Side-chain edits in a minibinder against the McjB C-terminal domain-containing protein

The target was a bacterial Microcin J25-processing protein McjB C-terminal domain-containing protein, with the sequence: MGPLRNVWRLPAADRALLFKTVLWLGATRFALWFLPLKVVRRLLARAARPTFGTRPTKERIAWAISVAQRVVPQATCLPQALVAEALLTRGGHPAELRIGVMKTARDRLLAHAWVESGGRIVVGERRALLRYTPLPPLPGARV

The starting minibinder had the sequence: MKIRIKEIRTRNGRRYYSAQVLADDGRVFTLDQDELVELLFSPFRKEKAERIARRVLRRNGEKYSSSPVEIVFEPV

The predicted pose of the binder on its target:
């Protein structure tokens, strides 16, 4: 009932995007338990090949991920960023997966992942993001 | 054996991160960027670190037998 109650009032394109996003996010979360990151990225790159049909906007993709992460357990910033990169690419948008690292007081490293498109953060914005040191971009995934 | 994460500072204050597998015989093998990111998002998971180390050793033609893996952060 709760977070999915309004799904029946969505346009058909939004429902399709949301269900695809939940599926991809769940599959990505599961695959990250068992497969190397490089393999997961390669699989997502294959799924991200542009298709004909409705192309969701960046804002619709960000919305779909924000909803999907509420129903996919342990869908933290890395799975969200990976799926966002794939969905943006499939929709014909520029997508840049970014990784940042921050040191804690206990000499531990914290990592965060986010996605930019056209110079704007689409997924993964958080307070104090400036405290993260960005890593070089990951090489493009190849088929 | 150990996985060492190094923080490297340039003269202009920029920081870079690199990670290496330190084999028991003293040889050193560097993680690629995907492996570094995979490690960073899996802190404190010994099994994941062991899988990453085995993968790095295998792609460099080495065999890995069941030594424990420790993760060490060494700022520079």

All structures were computed, and every judgement that an edit strengthened, weakened or maintained binding was a prediction rather than a measurement.

The first design introduced R15Y, Y17R and D34W into the starting binder, the initial template, and ranked worse. In the binder's second strand, Y17 had rested against target V101, L109, T133 and L135, whereas arginine found no lasting partner on this largely nonpolar patch. Y15 retained contact with target T133 without the former hydrogen bond. In the first helix, W34 gave up a salt bridge to target R41 but spread across L37, K38, R41, L138 and P139. Losing the Y17 contacts may have outweighed that added surface, although the edits were not separated.

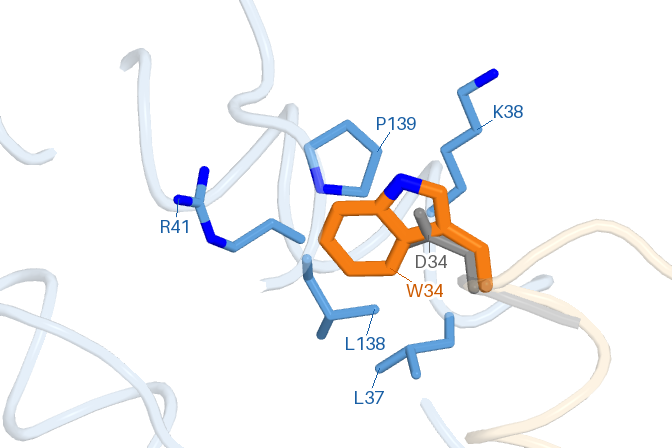
D34W beside target L37, K38, R41, L138 and P139, with the old side chain in gray, the new one in orange and target residues in blue. The close-ups each come from a single predicted structure, whose polar contacts are dashed; a bond that most other predictions lack is treated as absent in the text.

Combining R15I, Y17N and L40H gave a predicted loss. The short, polar N17 reached only target V101, and I15 merely grazed target T133. H40, in the first helix, kept the leucine's contacts with target V101 and L109 and added A111, but placed a polar ring among hydrocarbon side chains. Poorer hydrophobic cover of this patch was a plausible shared cause.

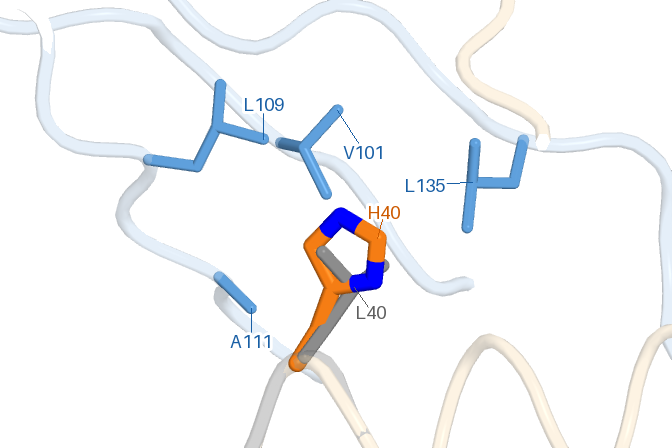
L40H with target V101, L109, A111 and L135.

R15M alone ranked better, and this design became the template. The arginine had formed a hydrogen bond with target T133, which methionine only brushed. The contacts did not explain the gain, though they suggested that this hydrogen bond was dispensable.

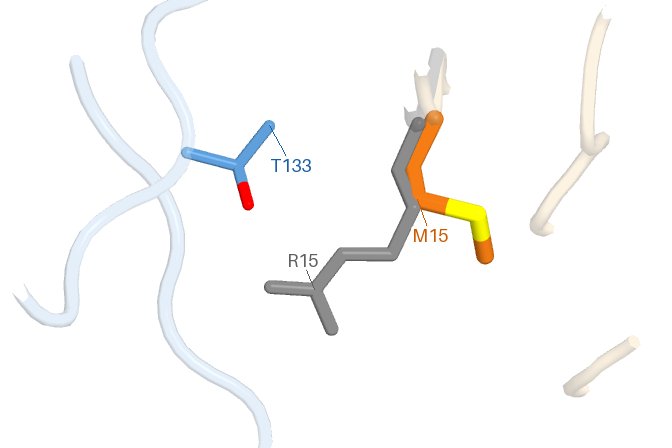
R15M next to target T133.

F73L, in the binder's fourth strand, was expected to hurt and was not kept. Phenylalanine had lain against target K103, D107 and L109, and leucine no longer reached K103. An aromatic ring can cover the hydrocarbon stem of a lysine, and the smaller side chain probably lacked the necessary span.

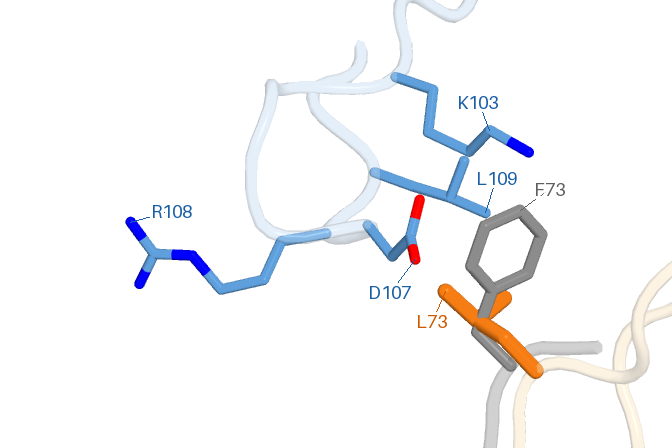
F73L with target K103, D107, R108 and L109.

The design carrying Y17D, K48R and R55A ranked far worse. D17 abandoned target V101, L109 and L135 and only skimmed P136. In the second helix, R48 lacked the lysine's hydrogen bond to the backbone of target L32, A55 lost target P36, and the unedited R51 lost its bond to the backbone of target W33. The binder sat differently, with M15, Y16 and L36 now meeting target P136, V101 and L135, respectively. Weakening two separate parts of the interface at once may account for the size of the loss.

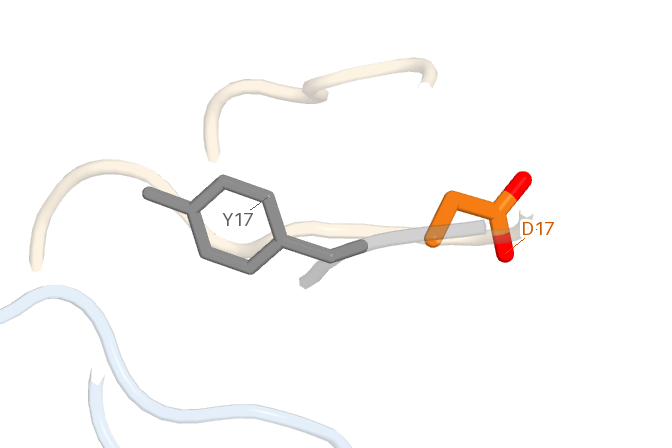
Y17D, with the old binder overlaid on the new pose and no target residue near enough to draw.

E38K, a charge reversal in the first helix, was predicted to be damaging. Glutamate had fitted against target P36 and L37 and formed a hydrogen bond with the L37 backbone. Lysine still touched L37 but bonded instead to the backbone of target L32 and L35, while binder K48 came close to the similarly charged target R29. A carboxylate can accept a hydrogen bond from an exposed amide at the start of a helix, where target L37 sat. Lysine cannot, and its new bonds were apparently no substitute.

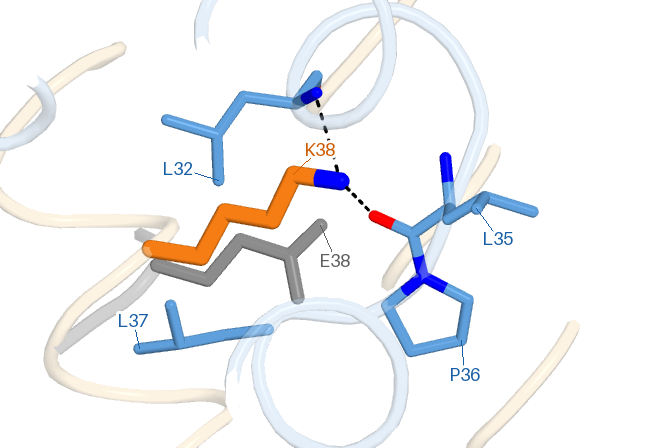
E38K with target L32, L35, P36 and L37.

I5L, in the first strand, ranked worse. Both isomers contacted target L109, but elsewhere binder R51 lost its hydrogen bond to the backbone of target W33, and binder F73 lost target D107. The local contact offered no explanation, though the altered branching may have shifted how the binder was seated.

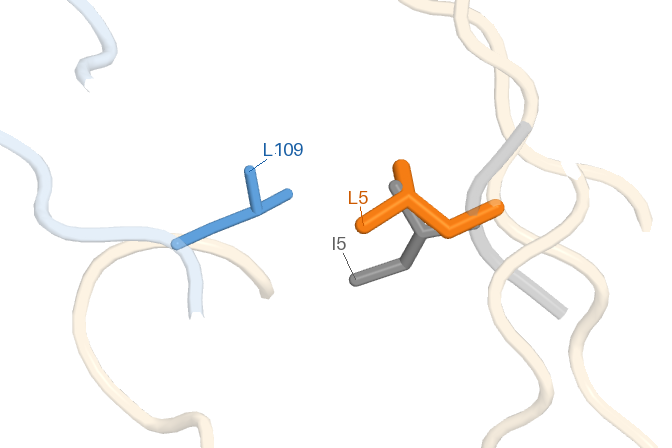
I5L beside target L109.

Together, M15E, Y17V and F44Y produced a large predicted loss. Valine retained target V101 but did not extend to L109 or L135. E15 remained marginal to target T133, and Y44, in a binder loop, gained contact with target R108. Binder V37 and F73 also lost target L138 and D107, respectively. Although not isolated, the edit at position 17 fitted the earlier pattern, suggesting that the site needed the reach of a large ring as well as hydrophobicity.

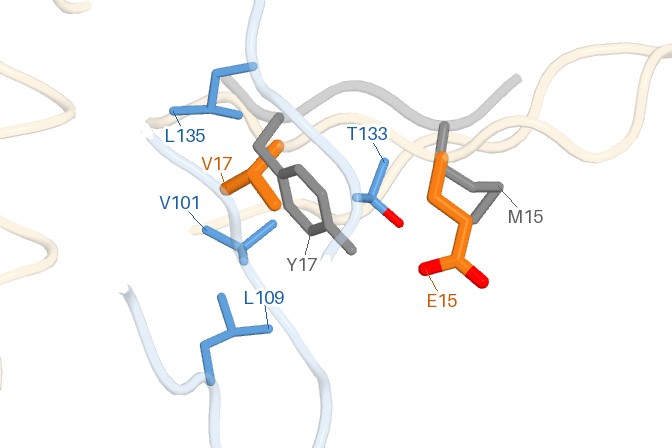
Y17V and M15E with target V101, L109, T133 and L135.

A design with I5V, L22R and F41D was predicted to be severely damaging. F41, in the first helix, had occupied a pocket lined by target C77, L78, I99, A111, H112 and A113. Aspartate kept only L78 of these, forming a salt bridge with target R29 and hydrogen bonds to T76 and the L78 backbone. The salt bridge between binder D34 and target R41 also disappeared. V5 still met target L109, and position 22 remained off the interface. The vacated pocket was the likeliest cause, since new polar bonds often fail to repay lost hydrophobic burial.

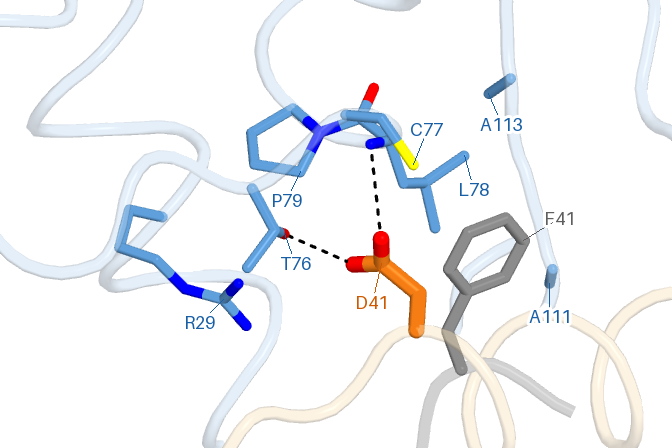
F41D among target R29, T76, C77, L78, A111 and A113.

V37N was expected to hurt. This valine in the first helix had nestled among target L37, I99 and L138, whereas asparagine touched only I99. The two side chains are of broadly similar size, so the loss probably reflected an amide's poor fit to aliphatic surroundings. The template still carried only R15M.

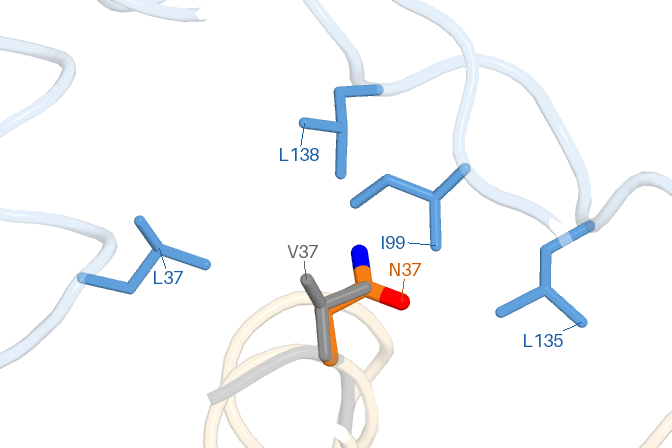
V37N with target L37, I99, L135 and L138.

The combination of Q33L, D34Y and S66G gave a predicted gain, and all three edits entered the template. L33 exchanged a hydrogen bond to the backbone of target P136 for nonpolar contact with P136 and L138. Y34 surrendered the salt bridge to target R41 but lay across L37, K38, R41, L138 and P139, with hydrogen bonds to R41 and the P139 backbone. Binder V37 lost target L138, and loop position 66 made no lasting contact before or after. Tyrosine's pairing of a broad ring with a hydroxyl was a plausible source of the gain, though it was not tested alone. The earlier tryptophan had covered the same residues without these bonds, in a design that also lacked Y17.

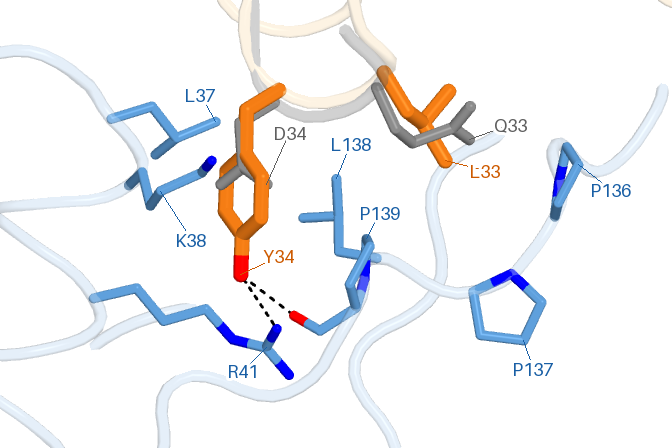
D34Y and Q33L with target L37, K38, R41, P136, L138 and P139.

On this template, M15T, D32A and E38K ranked far worse. T15 made contact with target T133, but alanine at loop position 32 removed a salt bridge to target K38. The binder's new lysine bonded to the backbone of target L35 in place of the glutamate's contacts with P36 and L37. Binder R45 gained a bond to the backbone of target L109, while binder E7 lost its salt bridge to target K103 and binder K48 and R51 lost their bonds to the target backbone. E38K had been unfavorable alone, and the wider loss of polar contacts probably compounded it.

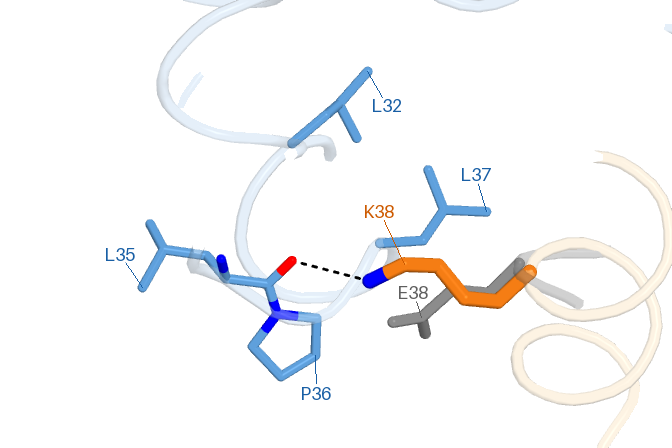
E38K in this combination, beside target L32, L35, P36 and L37.

L22I, in the second strand, was predicted to be tolerated, with a ranking close to the template's. Neither side chain engaged the target consistently, and the exchange preserved size and hydrophobicity. It was not carried forward.

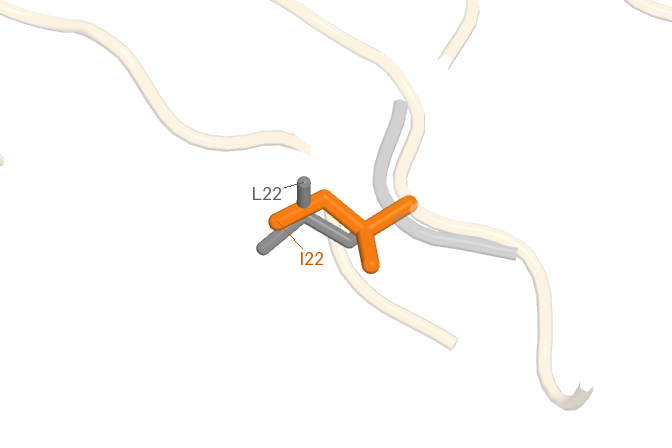
L22I, with no target residue close enough to show.

L33E ranked about level with the template, which was retained. Glutamate touched target P139 instead of P136 and L138, while binder V37 regained target L138 and binder L40 lost target L109. Leucine thus seemed unnecessary at position 33, which indirectly pointed to Y34 as the more important part of the earlier gain.

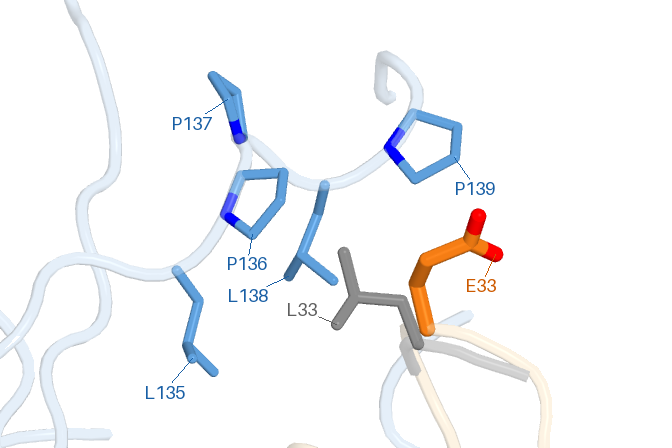
L33E alongside target L135, P136, P137, L138 and P139.

Introducing I5Q, F41L and R55Y was expected to hurt greatly. L41 stayed in the phenylalanine's pocket but fell short of target C77. Q5 set a polar group against target L109, and Y55 lost the arginine's contact with target P36. New contacts elsewhere, including binder F44 with target W33, did not compensate. Incomplete filling of the pocket may have contributed, but the loss could not be assigned to one edit.

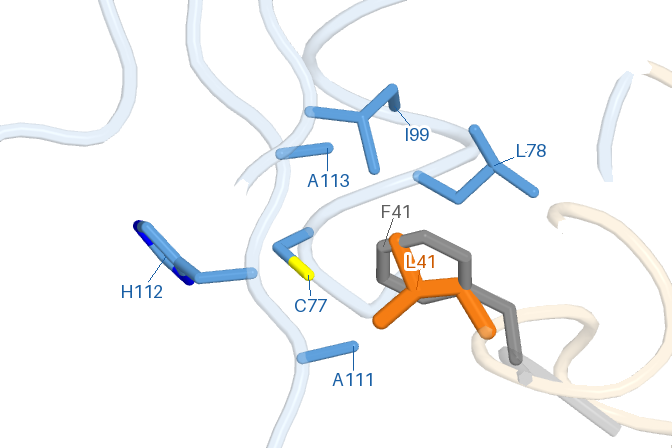
F41L among target C77, L78, I99, A111, H112 and A113.

The design with M15R, Y34E and F41D ranked far worse. The restored R15 lay near the positive charge of target K103. E34 kept most of the tyrosine's neighbors and formed a salt bridge with target R41, but lost the bond to the P139 backbone. D41 again left most of the pocket for target R29 and T76, and binder Y17 lost target L135. A second large loss involving F41D supported the pocket's importance, although the accompanying edits may have added to it.

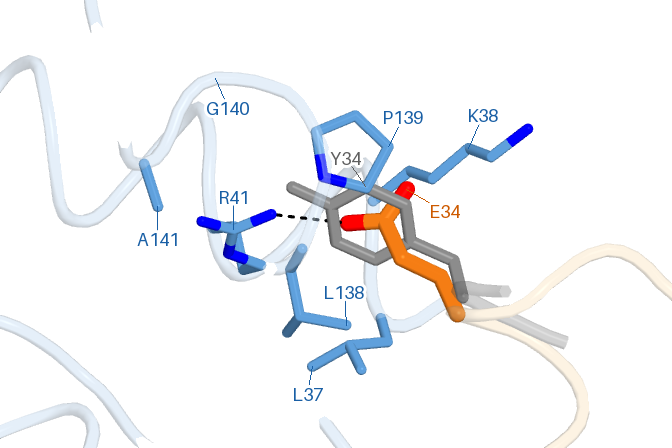
Y34E with target L37, K38, R41, L138 and P139.

E70R, in the fourth strand, was predicted to be neutral and was not adopted. Neither residue held a contact with the target, which probably explained why a full charge reversal mattered so little.

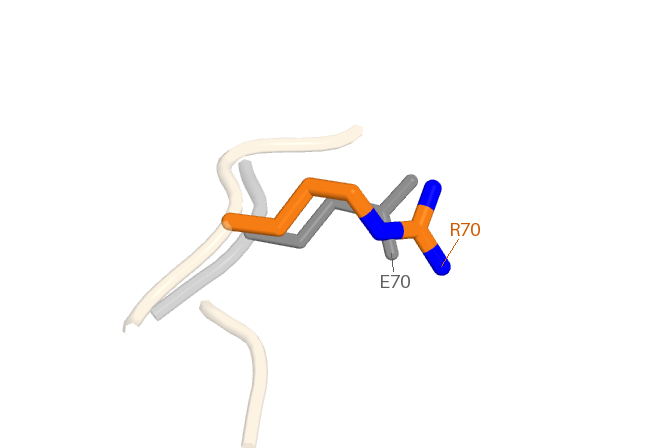
E70R, with no target residue within drawing range.

The best design overall carried R15M, Q33L, D34Y and S66G, ranked better than the starting binder and had a confidently predicted interface. Its sequence was: MKIRIKEIRTRNGRMYYSAQVLADDGRVFTLDLYELVELLFSPFRKEKAERIARRVLRRNGEKYSGSPVEIVFEPV

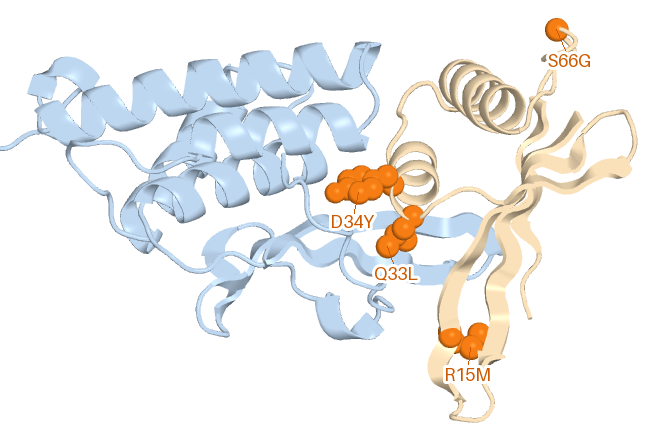
The whole final complex, with the target in pale blue, the binder in pale orange and side chains that differ from the start as orange spheres.

The predictions favored an interface built on the binder's first helix, with phenylalanine at 41 in the pocket around target L78, I99 and A111, a nonpolar valine at 37, and glutamate at 38 to bond with the backbone of target L37. Tyrosine at binder position 34 offered both surface and hydrogen bonds near target R41 and P139. On the binder's strands, the preferred residues were I5 and the aromatic Y17 and F73, gathered around target L109. Single edits supported the preferences at positions 5, 37, 38 and 73, and methionine over arginine at 15, whereas those at 17, 34 and 41 were inferred from combinations.

The better-ranked designs also preserved the salt bridges from binder E7 and D32 to target K103 and K38, and the contacts of binder K48, R51 and R55 with target L32, W33 and P36. Binder positions 22, 33 and 70 tolerated the single edits tried there. The predictions argued against shrinking the aromatic side chains, placing polar or charged groups on the target's hydrophobic patches, and reversing the charge at binder position 38, even when the replacement formed new hydrogen bonds.